# Fitting a nanobody to ribosomal protein bS6

How does a binder cover a surface where oily and charged side chains sit side by side? Burying the oily ones is usually favorable, but burying a charge costs it the water around it. This site on small ribosomal subunit protein bS6, from Bacillales Family X. Incertae Sedis, poses that problem across several strands and a loop.

The target sequence: MRRYEVLFILRPDLGEEAVAEHRERLQEIIRAQGGEIEKVEDMGKRRLAYEIKKFREGIYTVIYFRGTPQTVKEVERVLGITEAIIRHLVVKHDDDAA

The starting nanobody: EVQLVESGGGVVQPGGSLRLSCAASGFTFSRYAMYWYRQAAGIERELIAAIEPGGWTYYVDSVKGRFTISRDNSENTMYLQMNSLRAEDTGLYYCARPSRKSLFAVDPASDGGSWGQGTLVTVSS

Co-folded model of the target and the binder:
Amino acid sequence: MRRYEVLFILRPDLGEEAVAEHRERLQEIIRAQGGEIEKVEDMGKRRLAYEIKKFREGIYTVIYFRGTPQTVKEVERVLGITEAIIRHLVVKHDDDAA
Amino acid sequence: EVQLVESGGGVVQPGGSLRLSCAASGFTFSRYAMYWYRQAAGIERELIAAIEPGGWTYYVDSVKGRFTISRDNSENTMYLQMNSLRAEDTGLYYCARPSRKSLFAVDPASDGGSWGQGTLVTVSS
Repeated sequence: MRRYEVLFILRPDLGEEAVAEHRERLQEIIRAQGGEIEKVEDMGKRRLAYEIKKFREGIYTVIYFRGTPQTVKEVERVLGITEAIIRHLVVKHDDDAA
Repeated sequence: EVQLVESGGGVVQPGGSLRLSCAASGFTFSRYAMYWYRQAAGIERELIAAIEPGGWTYYVDSVKGRFTISRDNSENTMYLQMNSLRAEDTGLYYCARPSRKSLFAVDPASDGGSWGQGTLVTVSS
């Protein structure tokens, strides 16, 4: 298993309850695909560097997890079809020396 | 420590060209998105271009077709090629990076990103 982090940005007009539901749902997906949650960072609403889907703000979450390429594939698939998520990115952490 | 140093600014006539450089150190440059921002007098900094680690680029409409962002990961340097310069392009040009490699879409001012000192571009006849 490798370490990853996933950033996803939710529409800024969601309420706190909806935001929490999306955060928990992604964690469940990671676990269902054999992954392990290491940390969840609630970064809150932030100004975007550029407009995404006509929004200038977004609600940011970063999840640190361990998983496999299959874990990442399913995470990316679900994030890509979730209407409330306006942007996402999975970053692989290499354990090699720089 | 993270350091970003811009260079290449100067005085140029309308229609002219300049190439800006941003020399980076203190972090794994190839893993970070990088930005160019511009600040005209009396105005807040504005994004003009971004480049992701994989080479994907973004430009605001006012500079599309005239400006080209690029990066050389072996030299830890980002570039901005500016062609067909106009008076409204005058300002301080900053390079920036987000606070983390995963935060490439966040406004670095709102997230504690790192900034250079700026290089001045003056477009006047």

Numbering is sequential along each chain and follows no antibody scheme. All structures here are modeled, and every verdict on binding is a prediction drawn from them, not a measurement. Each design adds one mutation to the parent, the best design so far.

## Arginine 31 to lysine

Arg31, in the binder's CDR1 loop, forms a salt bridge with target Asp94. What happens with lysine?

Result: The mutation is predicted to be tolerated, and the parent stays. Lys31 only grazes target Lys92 and Asp94, suggesting that the bridge adds little.

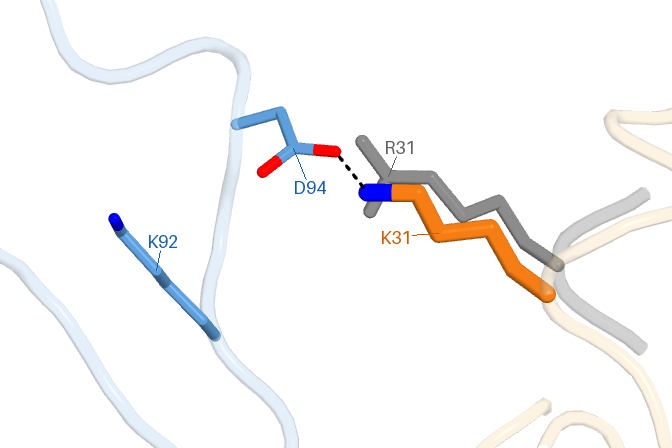
Arginine 31 (gray) to lysine (orange), with target Lys92 and Asp94 in blue. Throughout, dashed lines are the polar contacts of just the one model drawn; a bond that most other predictions lack is treated as absent in the text.

## Phenylalanine 104 to leucine

In CDR3, Phe104 rests against target Arg87 and Leu89. How does the smaller leucine compare?

Result: A predicted gain, making this the parent. Leu104 keeps both contacts, reaches target Leu7 and makes a backbone hydrogen bond to target Tyr60. A branched side chain may settle here more easily than a flat ring.

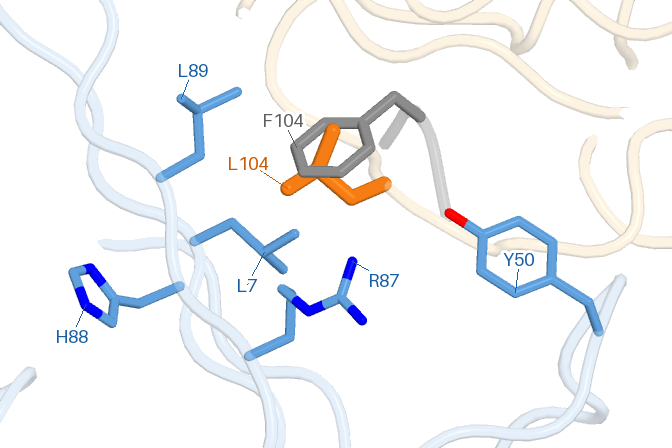
Phenylalanine 104 to leucine, with target Leu7, Arg87 and Leu89.

## Aspartate 107 to isoleucine

Asp107 in CDR3 lies against target Arg47, sharing a salt bridge and a hydrogen bond between backbones. What does isoleucine do here?

Result: It is predicted to weaken binding. Ile107 trades Arg47 for target Tyr60, the binder shifts, and contacts elsewhere rearrange. Losing the hold on Arg47 is a plausible cause, though the shift complicates the picture.

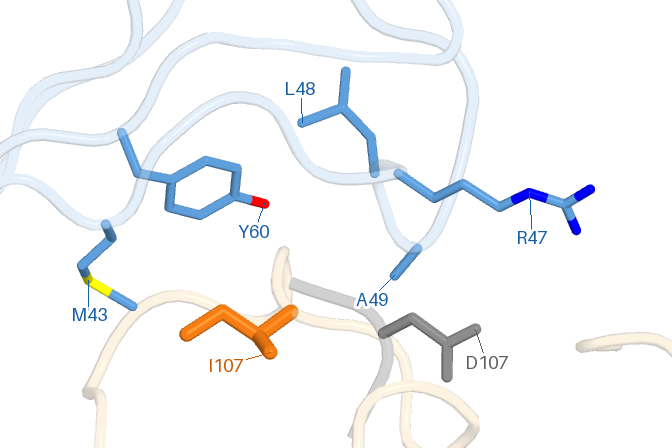
Aspartate 107 to isoleucine, with target Arg47 and Tyr60.

## Alanine 105 to proline

CDR3's Ala105 bonds backbone to backbone with target Ala49 and touches Tyr50 and Ile52 in the same target loop. How does proline fare?

Result: The design comes out behind in the prediction. Pro105 keeps all those contacts, so they do not explain the loss. Its ring may strain CDR3.

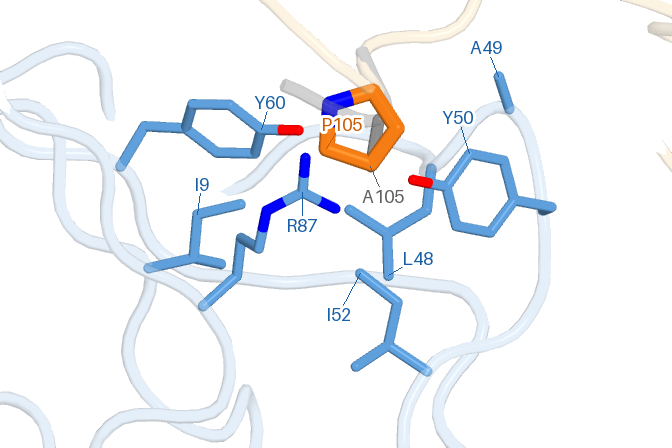
Alanine 105 to proline, with target Ala49, Tyr50 and Ile52.

## Proline 53 to isoleucine

Pro53 in CDR2 has no consistent contact with the target. Does isoleucine change anything?

Result: The mutation is predicted to be advantageous and is carried forward. Ile53 meets target Leu89, and binder Arg100 picks up target Met43. The added nonpolar contact probably outweighs what is lost: binder Glu52's salt bridge to target Arg87, and binder Trp56's contact with target Tyr50.

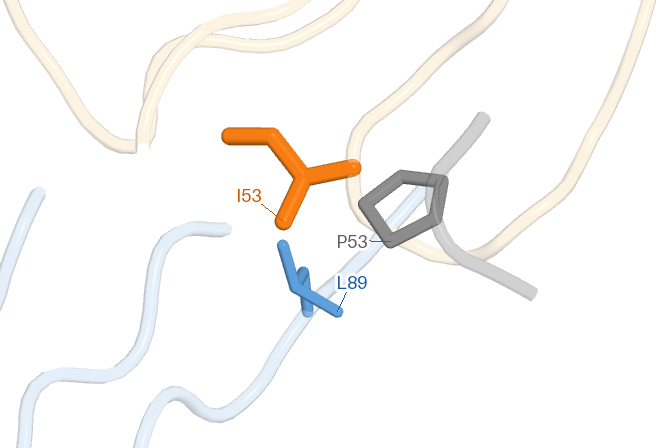
Proline 53 to isoleucine, with target Leu89.

## Aspartate 107 to alanine

Binder Asp107 still holds target Arg47 through both charge and backbone. What if it is trimmed to alanine?

Result: A predicted loss. Ala107 still touches Arg47 and keeps the backbone bond, but the salt bridge is gone. As with isoleucine, the missing negative charge seems to matter.

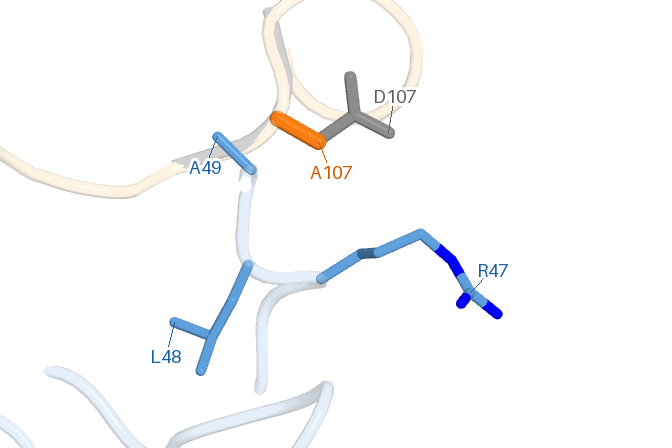
Aspartate 107 to alanine, with target Arg47, Leu48 and Ala49.

## Aspartate 111 to valine

Further along CDR3, Asp111 pairs its charge with target Arg46. How does nonpolar valine compare?

Result: It is predicted to be severely damaging. Val111 touches Arg46 but cannot offset its charge, the likely problem. Binder Tyr35 and Arg100 also lose their respective contacts with target Ala49 and Met43.

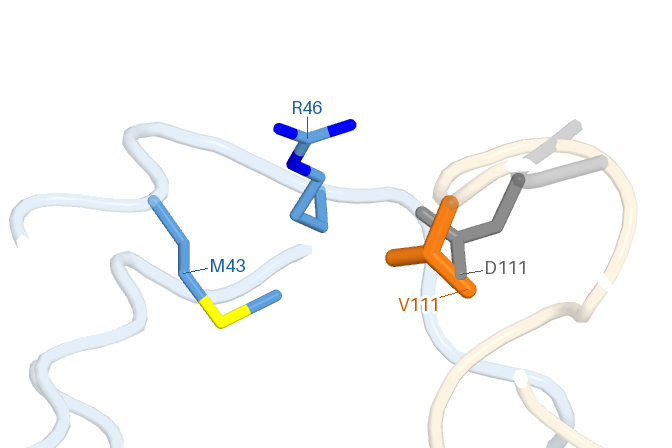
Aspartate 111 to valine, with target Met43 and Arg46.

## Glutamate 52 to leucine

In this parent, CDR2's Glu52 leans on target Tyr50 and hydrogen-bonds to it. What follows from a switch to leucine?

Result: A large predicted loss. Leu52 contacts target Leu89 instead, while binder Ile53 loses that same partner and binder Tyr35 leaves target Ala49. Leucine appears to sacrifice a polar contact only to compete with its neighbor.

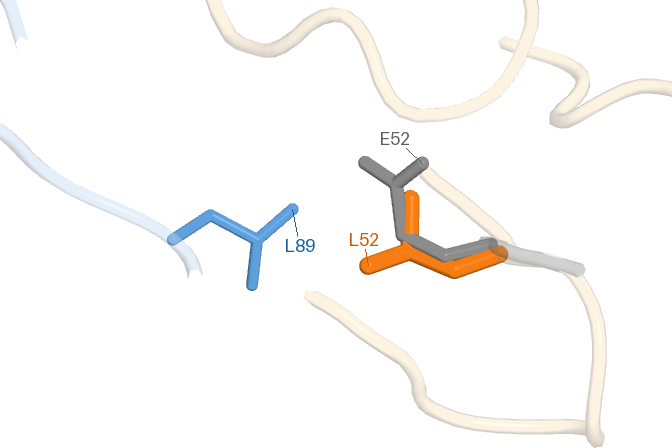
Glutamate 52 to leucine near target Leu89, with the old binder overlaid on the new pose.

## Alanine 105 to proline, with Ile53 present

Binder Ala105 now touches target Tyr50 and retains its backbone bond to target Ala49. How does proline behave in this parent?

Result: It comes out far behind in the prediction. Pro105 keeps both contacts and adds target Ile52, but binder Leu104 loses target Leu89, and binder Val106 its hydrogen bond to target Tyr60. Proline loses in both parents, perhaps because it restricts the loop's shape.

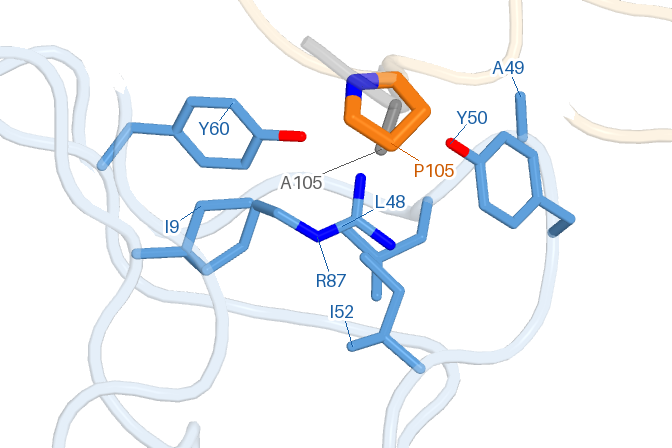
Alanine 105 to proline, with target Ala49, Tyr50, Ile52 and Tyr60.

## Valine 106 to proline

Val106 in CDR3 sits against target Tyr60 and bonds to it through the backbone. What does proline do at this position?

Result: It is predicted to weaken binding greatly. Pro106 touches target Arg46 and Tyr60, but the hydrogen bond disappears. Proline is rigid and has no backbone NH, and either trait could be responsible.

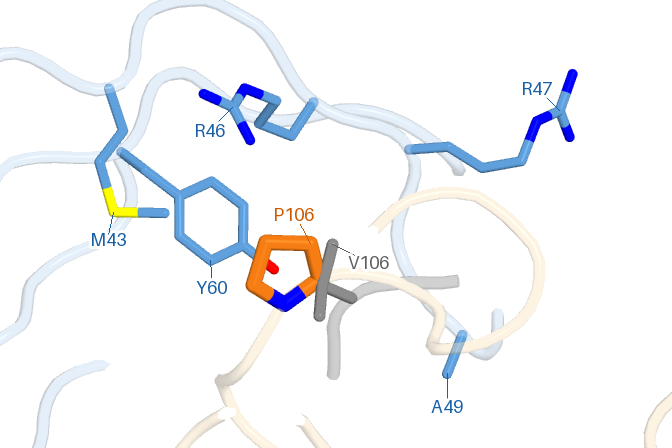
Valine 106 to proline, with target Arg46 and Tyr60.

## Leucine 103 to histidine

CDR3's Leu103 nestles among target Leu7, Met43 and Tyr60. How does this patch respond to histidine?

Result: The mutation is predicted to be damaging. His103 keeps Leu7 and Tyr60 but loses Met43, and binder Val106 no longer bonds to Tyr60. A polar ring probably suits this oily patch less well.

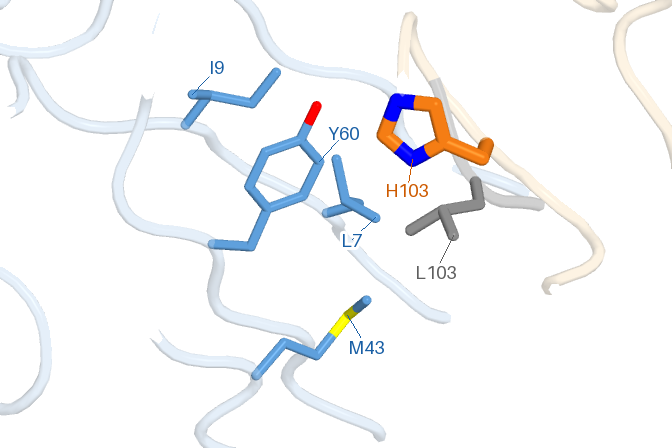
Leucine 103 to histidine, with target Leu7, Met43 and Tyr60.

## Tryptophan 56 to aspartate

Trp56 in CDR2 lies against target Arg87. What happens when an acid replaces the ring?

Result: The prediction is essentially unchanged, so Trp56 stays. Asp56 forms a salt bridge with Arg87, while binder Tyr35 loses target Ala49. The new charge pair may only repay the lost packing and displaced water.

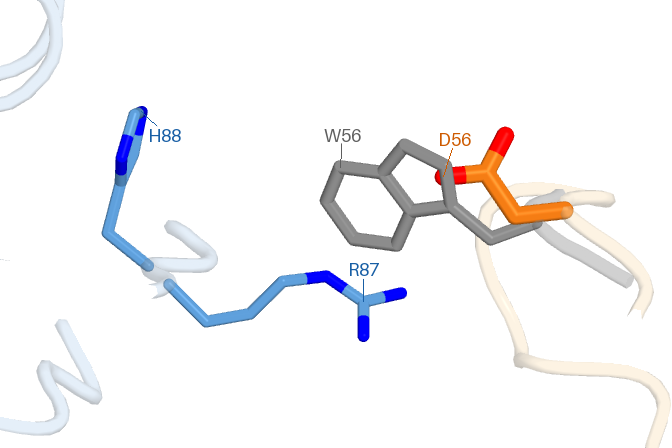
Tryptophan 56 to aspartate, with target Arg87 and His88.

## Serine 102 to asparagine

Ser102 in CDR3 hydrogen-bonds to target Glu5. How does the longer asparagine fare?

Result: It is predicted to strengthen binding, and this design becomes the parent. Asn102 preserves the bond and also fits against target Glu5 and Val91. Its extra reach seems to fill space that serine leaves open.

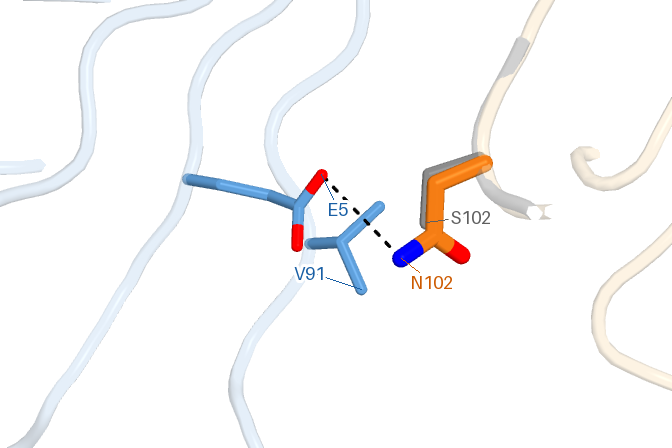
Serine 102 to asparagine, with target Glu5 and Val91.

## Arginine 100 to asparagine

CDR3's Arg100 spans the target's strands, forming a salt bridge with Glu41, touching Met43 and hydrogen-bonding to Tyr64. What does asparagine do in its place?

Result: The design comes out behind in the prediction. Asn100 merely brushes Met43, and binder Leu103 loses target Leu7. Asparagine likely lacks both the reach and the charge for this spot.

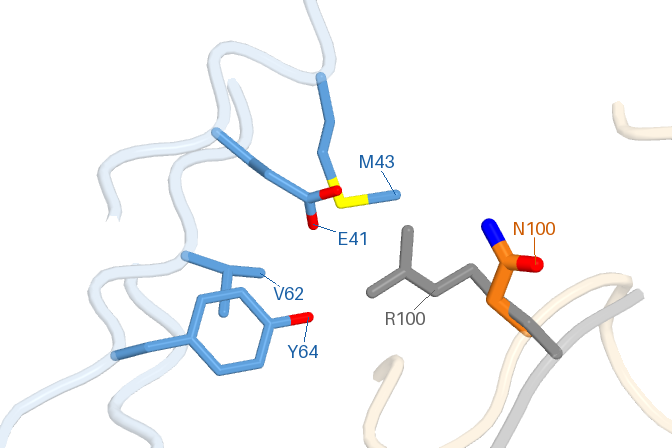
Arginine 100 to asparagine, with target Glu41, Met43 and Tyr64.

## Arginine 100 to aspartate

The parent keeps Arg100 against target Glu41, Met43 and Tyr64. What if its charge is reversed?

Result: Another predicted loss. Asp100 hardly reaches Met43, and a new salt bridge between binder Arg31 and target Glu5 does not compensate. Both short replacements lose, which points to arginine's missing contacts more than to repulsion alone.

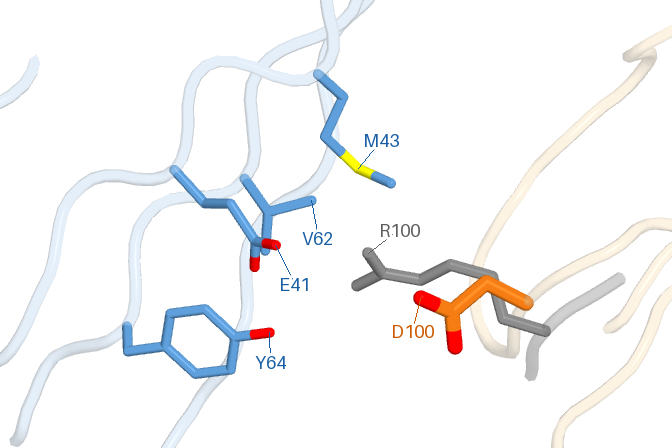
Arginine 100 to aspartate, with target Glu41, Met43 and Tyr64.

## Tryptophan 56 to threonine

Binder Trp56 now only skims target Tyr50 and Arg87. How does the small threonine compare?

Result: It is predicted to be tolerated, and the parent stays. Thr56 makes no lasting contact with the target. Together with the aspartate design, this suggests that the position contributes little.

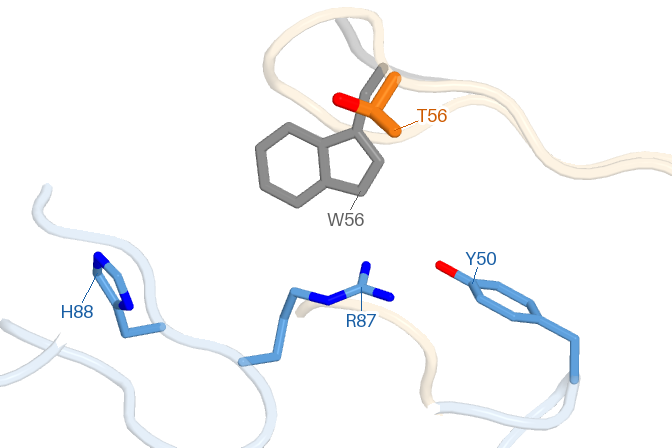
Tryptophan 56 to threonine, with target Tyr50, Arg87 and His88.

## What this target wants from a binder

The best design combines phenylalanine 104 to leucine, proline 53 to isoleucine and serine 102 to asparagine. It comes out far ahead of the start in the prediction, with a confidently modeled interface.

Its sequence: EVQLVESGGGVVQPGGSLRLSCAASGFTFSRYAMYWYRQAAGIERELIAAIEIGGWTYYVDSVKGRFTISRDNSENTMYLQMNSLRAEDTGLYYCARPSRKNLLAVDPASDGGSWGQGTLVTVSS

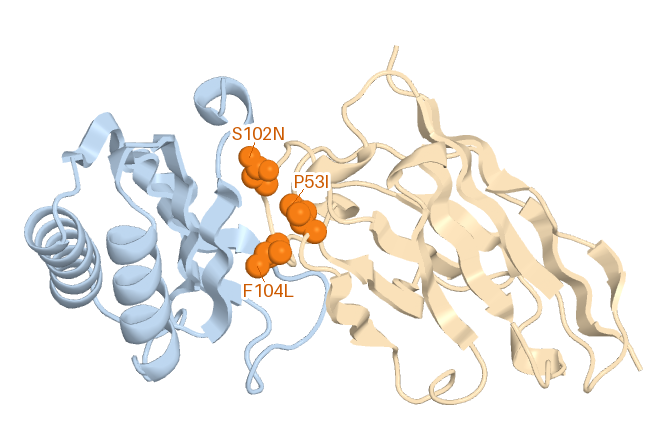
The final complex, with the target pale blue, the binder pale orange and the side chains that differ from the start as orange spheres.

The predictions favor an interface carried mainly by CDR3, with help from CDR2. For the nonpolar surface, they prefer aliphatic side chains: binder Leu103, Leu104 and Ile53 together cover target Leu7, Met43, Tyr60 and Leu89.

For the polar groups, they favor matched partners. Binder Arg100 reaches target Glu41, and binder Asp107 and Asp111 face target Arg47 and Arg46, although the Asp107 salt bridge is absent from the final model. Binder Glu52 and Asn102 combine hydrogen bonding with packing at target Tyr50 and Glu5, respectively.

Binder positions 31 and 56 accept the replacements tried. The predictions argue against proline at 105 or 106, where the binder's backbone bonds to the target, and against histidine at 103, short side chains at 100, and nonpolar replacements for the acids at 52, 107 and 111.